The starting design was a nanobody set against a DNA-binding helix-turn-helix protein from an unclassified Clostridium.

The target: MEKDIYYLVGQNIKKQRKLKGLTQLQLANKTFFSYEFIRKIESKSACRNTFSLDTLSKIALALGVDIRLLFDPLDDDKMA

The starting nanobody: QVQLQESGGGLVQAGGSLRLSCAASGSSFSIYIMGWYRQAPGKQRELVAAINIEGEQLYANSVKGRFTISRDNAANTVYLQMNSLKPEDTAVYYCNVQVVLTKDSGGEYWGQGTQVTVSS

A model of the two together, with the target as the first chain:
Amino acid sequence: MEKDIYYLVGQNIKKQRKLKGLTQLQLANKTFFSYEFIRKIESKSACRNTFSLDTLSKIALALGVDIRLLFDPLDDDKMA
Amino acid sequence: QVQLQESGGGLVQAGGSLRLSCAASGSSFSIYIMGWYRQAPGKQRELVAAINIEGEQLYANSVKGRFTISRDNAANTVYLQMNSLKPEDTAVYYCNVQVVLTKDSGGEYWGQGTQVTVSS
């Protein structure tokens, strides 16, 4: 479950970032996280990136979204 | 390749001020975050301040209101104005830059450090 929740959140971060028209570099710039960290948490293949609620809160703030949106079910998961 | 040169450290009495500078040189990079970290003997390196390409600033709670970070993007230089210095600020201060290299590649570079000593 831990890898599943971080994967879910990471893909929602990617979704919301794209909806806001931000590149990964622009999100890194806004959050003061490294470019490589943003890449890893959004990657479908980077399976062991964990992060704190504080980190998630900073990302949600930078995206201008309610943190709850980062836990939404993914569309692919709904089509089973 | 990026090289960093810090300057401005030294010995100062408590309540005094110092200004640190760090100039980045090299080729084929874009800097998006510049910052200062410090490390006291026997302690872990900690963030002091950072500034992004748009000039937004981030500070450690222990230095808020006393330190001010700024950057000159044309000169690839970051500054740290350190006012109201305390003995607890004694540390080696390191310049740090986050860069973008080609092809979705990020990089992180560190200066050699400059000593700041605050005497009581």

We number each chain sequentially, without an antibody scheme. In CDR1, Tyr32 lay against the target's Leu25, Ala28, Asn29 and Tyr35. The nanobody's Ile33, Ala50, Asn52 and Leu58 gathered around Phe32 in a target loop, while CDR2 hydrogen-bonded to the target's Asn29. CDR3 reached the target's Leu25, Ser34, Tyr35, Glu36 and Arg39.

Every structure and outcome here was computed, and none was confirmed by experiment.

## Mutant 1

With glutamate in place of Tyr32 and valine in place of Ile53, predicted binding came out far weaker than for the starting design. No reliable pose emerged. Tyr32 had covered several target residues and hydrogen-bonded to the backbone of the target's Tyr35, so losing its ring was the likelier cause.

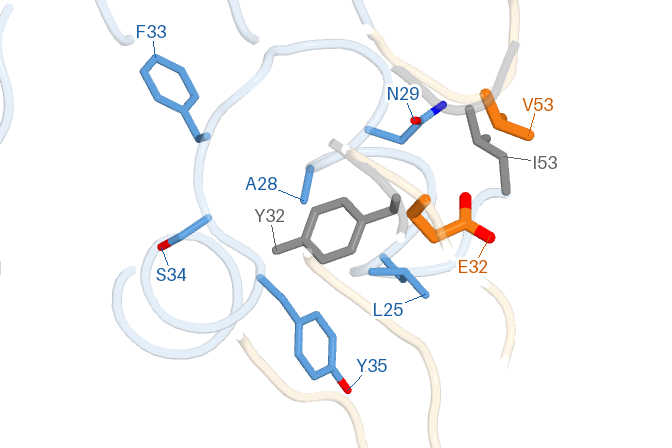
Glutamate for Tyr32 and valine for Ile53 near the target's Leu25, Asn29 and Tyr35, with old side chains gray, new ones orange and target residues blue. Throughout, dashed lines are the polar contacts of just the one model drawn; the text follows the consensus of the predictions, so the two can differ.

## Mutant 2

This mutant had lysine in place of Gln98 and glycine in place of Asp104, and predicted binding was enhanced. Glutamine had touched the target's Ser34; the longer lysine reached Phe33 too, and the nanobody's Tyr32 also gained Ser34. Glycine gave up hydrogen bonds to the target's Tyr35 and Arg39, so the added packing may have outweighed them. This became the running best.

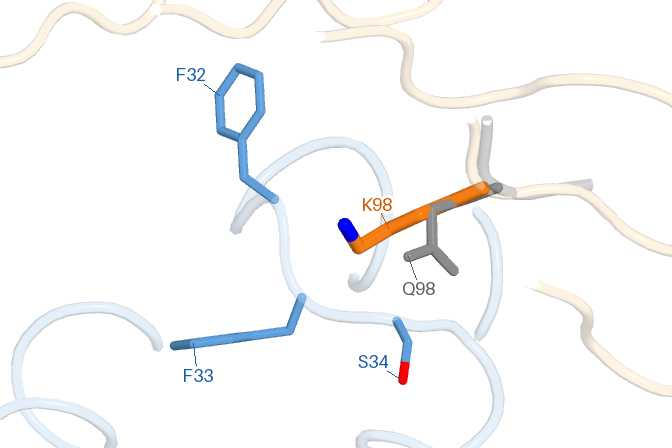
Lysine for Gln98 beside the target's Phe32, Phe33 and Ser34.

## Mutant 3

When arginine went in place of Gly55 and isoleucine in place of Leu58, the predicted verdict was improvement. Position 55 had no steady contact before or after, and isoleucine met the target's Phe32 as leucine had. The contacts did not explain the gain. Both substitutions joined the running best.

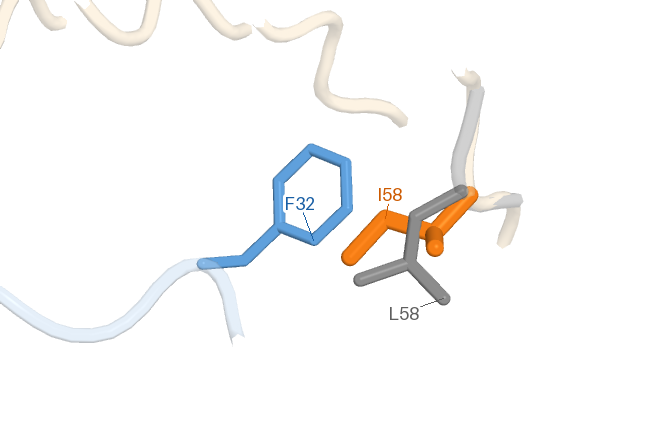
Isoleucine for Leu58 beside the target's Phe32.

## Mutant 4

Aspartate in place of Tyr32, with arginine in place of Val100, left predicted affinity diminished versus the running best. Arginine kept the target's Leu25 and added Tyr35, but aspartate only grazed them, and the nanobody's Ile53 and Glu54 lost contacts with the target's Asn29. A short, charged side chain was probably a poor substitute for the broad ring.

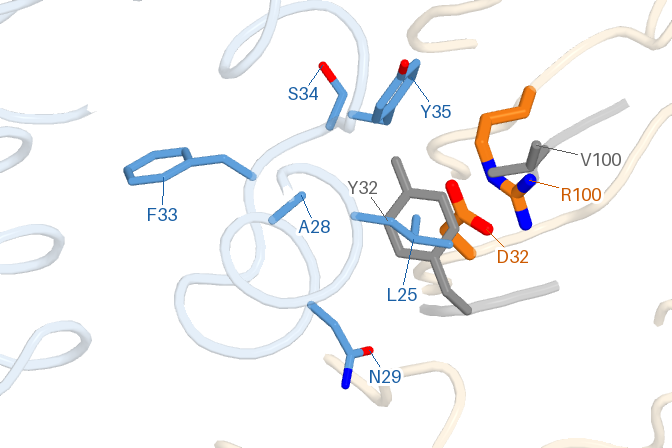
Aspartate for Tyr32 and arginine for Val100 near the target's Leu25, Asn29 and Tyr35.

## Mutant 5

With leucine in place of Ile33 and aspartate in place of Asn52, modelled binding was far weaker. No dependable pose remained. Both original residues had touched the target's Phe32, and Asn52 had hydrogen-bonded to the backbone of its Asn29. Aspartate lacks asparagine's hydrogen-bond donor, which may have mattered.

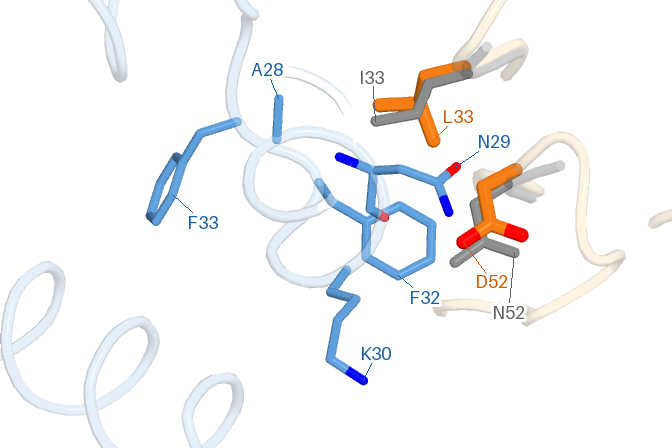
Leucine for Ile33 and aspartate for Asn52, laid onto the earlier pose near the target's Asn29 and Phe32.

## Mutant 6

With leucine in place of Ile51 and asparagine in place of Lys98, predicted binding came out far below the running best. Position 51 stayed at the fringe of the target's Phe32. Lysine had rested on the target's Phe33 and Ser34, whereas asparagine only brushed Ser34, suggesting it was too short.

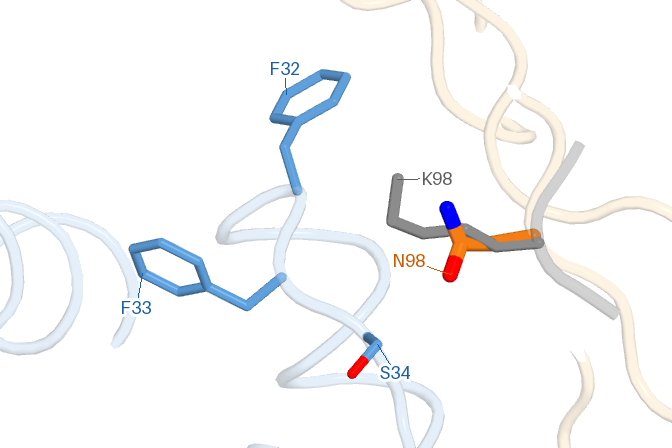
Asparagine for Lys98 beside the target's Phe32, Phe33 and Ser34.

## Mutant 7

This mutant restored leucine in place of Ile58 and aspartate in place of Gly104, and predicted binding was diminished. Leucine still met the target's Phe32, and the backbone at 104 regained a hydrogen bond to the target's Arg39. So an extra hydrogen bond did not guarantee a better prediction, and the contacts left the loss unexplained.

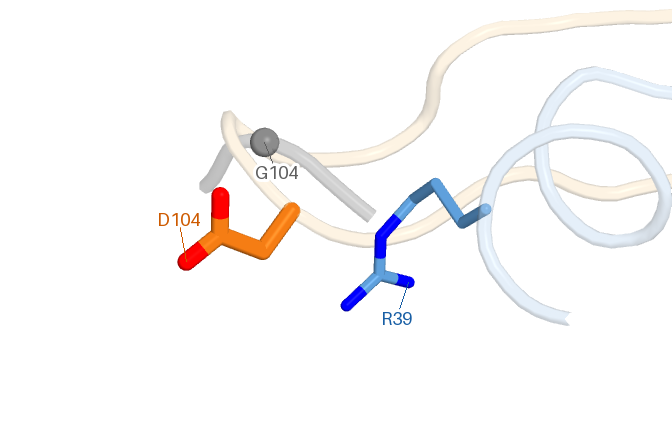
Aspartate for Gly104 beside the target's Arg39.

## Mutant 8

When leucine went in place of Ile53, and aspartate in place of both Glu54 and Glu56, the computed verdict was improvement. Positions 53 and 54 kept their hydrogen bonds to the target's Asn29. Glu56 had only skimmed the target's Phe32, while the shorter aspartate settled against it. That may have helped, though no substitution was tested alone. All three joined the running best.

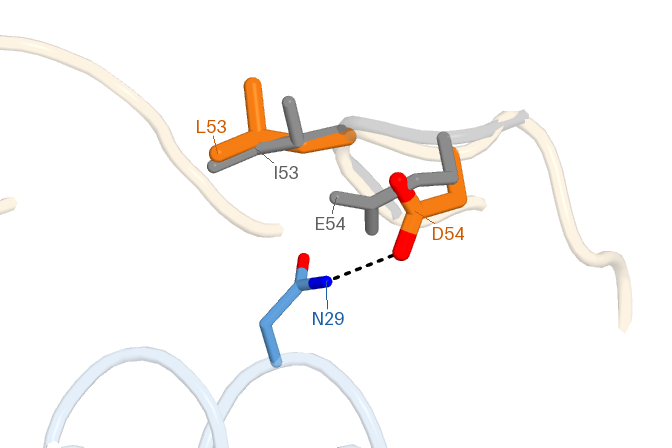
Leucine for Ile53 and aspartate for Glu54 beside the target's Asn29.

## Mutant 9

Aspartate in place of Leu53, arginine in place of Lys98 and alanine in place of Gly106 left predicted affinity greatly diminished. Aspartate kept the backbone hydrogen bond to the target's Asn29 but lost the packing. Arginine traded the target's Phe33 and Ser34 for a bond to its Phe32 backbone. Alanine touched the target's Tyr35 and Glu36 but lost glycine's bond to Glu36, and the nanobody's Tyr32 left the target's Ala28. Any of these losses could have contributed.

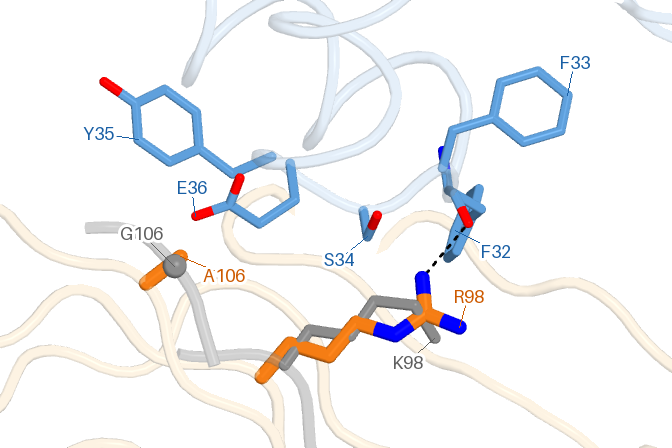
Arginine for Lys98 and alanine for Gly106 along the target's Phe32 through Glu36.

## Mutant 10

With valine in place of Ile33 and serine in place of Ala50, predicted binding was about the same. Both new residues still lay against the target's Phe32, so this edge of the site seemed to tolerate modest changes in size and polarity. Neither substitution was carried forward.

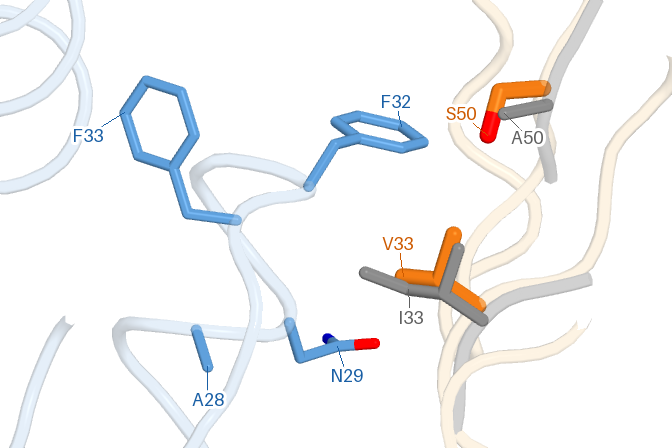
Valine for Ile33 and serine for Ala50 near the target's Phe32 and Phe33.

## Mutant 11

With phenylalanine in place of Tyr32 and arginine in place of Ile51, predicted binding came out weaker than for the running best. The ring kept all its packing but, without the hydroxyl, lost the hydrogen bond to the target's Tyr35 backbone. That suggested a role for the hydroxyl, although arginine, still marginal to the interface, may have disturbed the nanobody itself.

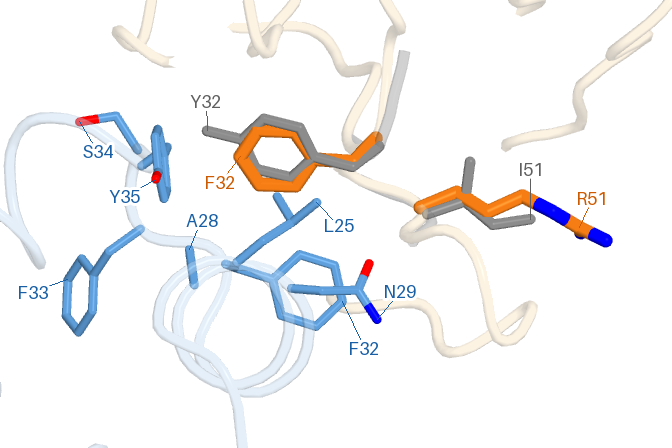
Phenylalanine for Tyr32 and arginine for Ile51 near the target's Leu25, Phe32 and Tyr35.

## Mutant 12

This mutant carried phenylalanine in place of Asn52 and histidine in place of Gly106, and predicted binding was sharply diminished. No convincing pose was found. The original residues had hydrogen-bonded to the target's Asn29 and Glu36, respectively, and either bulky ring might have crowded its site.

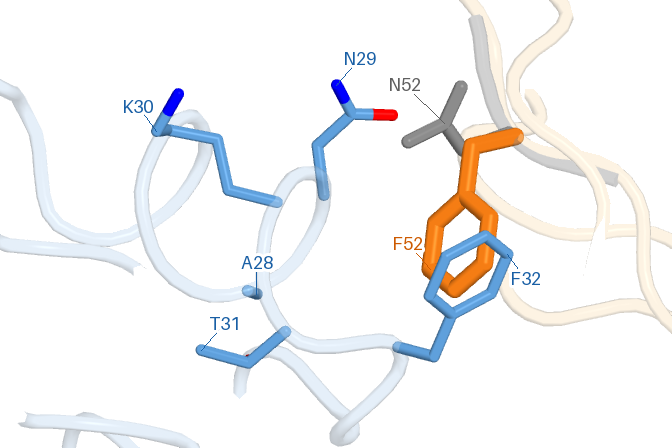
Phenylalanine for Asn52, laid onto the earlier pose near the target's Asn29, Lys30 and Phe32.

## Mutant 13

When serine went in place of Tyr32, glutamate in place of Asp56 and methionine in place of Ile58, the predicted verdict was severe impairment. Methionine held on to the target's Phe32, but glutamate only skimmed it. Serine barely reached the target's Leu25 and Asn29, so a hydroxyl without the ring appeared insufficient.

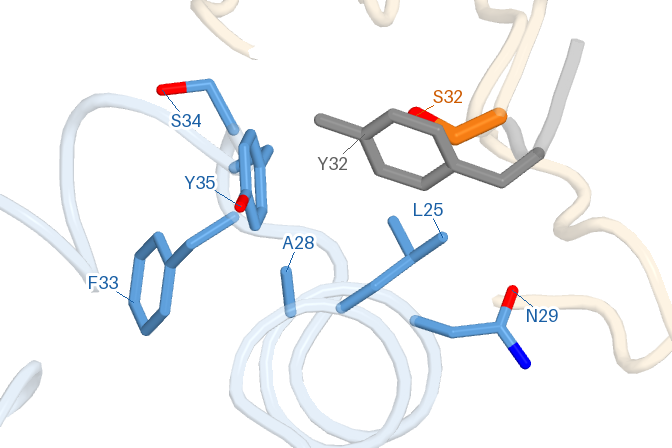
Serine for Tyr32 near the target's Leu25, Ala28, Asn29 and Tyr35.

## Mutant 14

Isoleucine in place of Leu53, arginine in place of Lys98 and aspartate in place of Gly104 left predicted affinity diminished. Contacts at 53 and 104 were unchanged. Arginine kept the target's Ser34 and again bonded to its Phe32 backbone, but lost Phe33. Positive charge alone apparently did not reproduce lysine's fit.

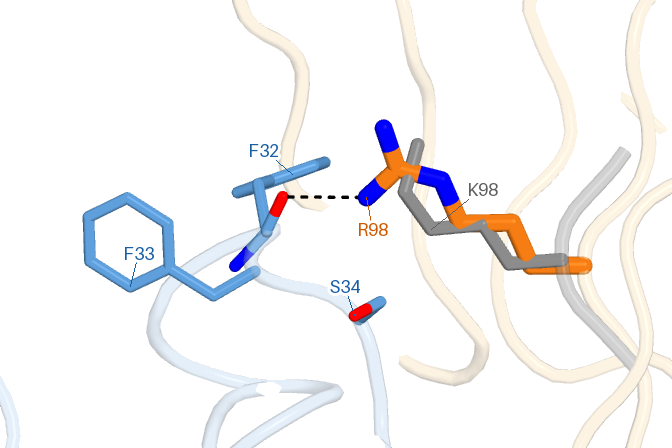
Arginine for Lys98 beside the target's Phe32, Phe33 and Ser34.

## Mutant 15

With glycine in place of Asn52 and tyrosine in place of Ile58, modelled binding was far weaker. The nanobody had no credible pose. Glycine removed the side chain that had spanned the target's Asn29 and Phe32, and tyrosine may have been too large beside Phe32.

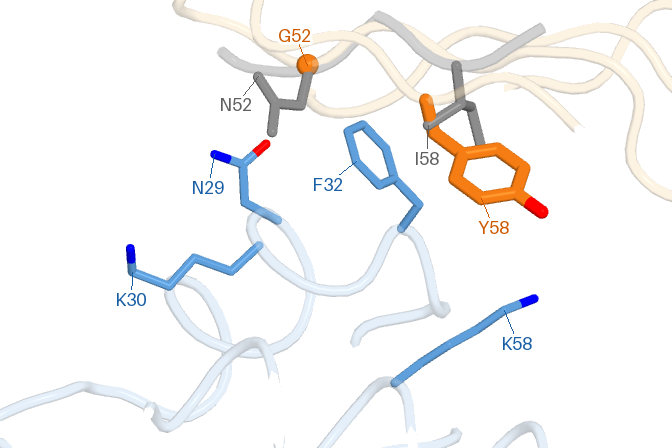
Glycine for Asn52 and tyrosine for Ile58 near the target's Asn29, Phe32 and Lys58.

## Mutant 16

With leucine in place of Ile33, valine in place of Asn52 and alanine in place of Ser105, predicted binding came out far below the running best. The pose was again unresolved. Ser105 had been peripheral, so suspicion fell on the two neighbors of the target's Phe32, particularly valine, whose side chain cannot hydrogen-bond.

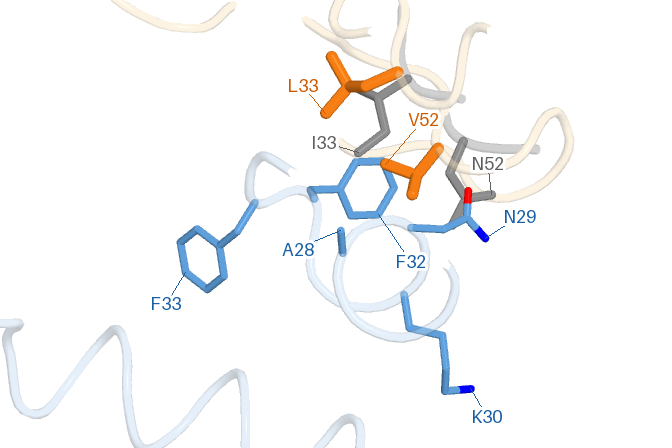
Leucine for Ile33 and valine for Asn52, laid onto the earlier pose near the target's Asn29 and Phe32.

## Mutant 17

This mutant had leucine in place of Asn52 and glutamate in place of Asp56, and predicted binding was greatly diminished. No trustworthy pose emerged. Glutamate at 56 had been compatible with a pose earlier, which pointed to leucine. It resembles asparagine in shape but lacks the amide that probably bonded to the target's Asn29 backbone.

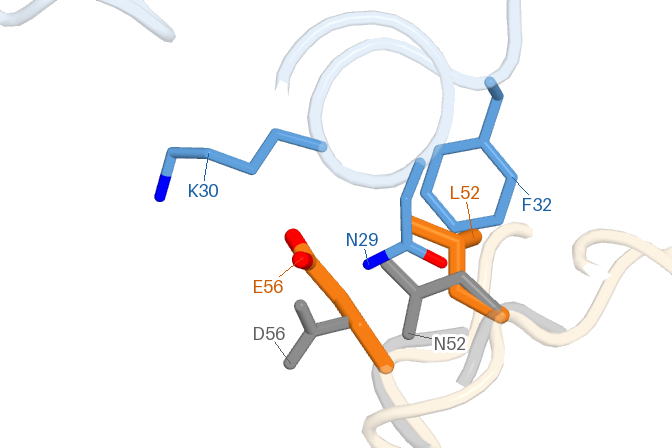
Leucine for Asn52 and glutamate for Asp56, laid onto the earlier pose near the target's Asn29, Lys30 and Phe32.

## What the target wanted

The best design overall was mutant 8: QVQLQESGGGLVQAGGSLRLSCAASGSSFSIYIMGWYRQAPGKQRELVAAINLDRDQIYANSVKGRFTISRDNAANTVYLQMNSLKPEDTAVYYCNVKVVLTKGSGGEYWGQGTQVTVSS

It carried Leu53, Asp54, Arg55, Asp56, Ile58, Lys98 and Gly104. Its predicted binding was far better than the starting design's, with moderate confidence in the interface.

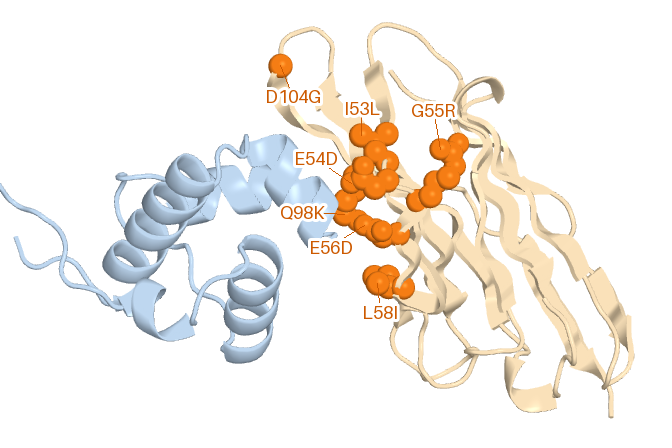
The final complex, with the target pale blue, the nanobody pale orange and side chains that differ from the start as orange spheres.

The predictions favored tyrosine at nanobody position 32, its ring spread from the target's Leu25 to Tyr35 and its hydroxyl available to the backbone. They favored asparagine at 52, a compact hydrogen-bond donor between the target's Asn29 and Phe32. Every mutant that replaced it lost its pose, though each carried other substitutions.

Around the target's Phe32, they favored modestly sized side chains: isoleucine or valine at 33, alanine or serine at 50, aspartate at 56 and isoleucine at 58. Leu53 and Asp54 suited the target's Asn29. In CDR3, the preferred combination was lysine at 98, reaching the target's Phe33 and Ser34, valine at 100 against its Leu25, and glycine at 104 and 106.

Since substitutions always came in groups, these preferences remained inferences. The predictions argued most against replacing Asn52, putting small or acidic residues at 32, and exchanging Lys98 for a side chain that no longer rested on the target's Phe33.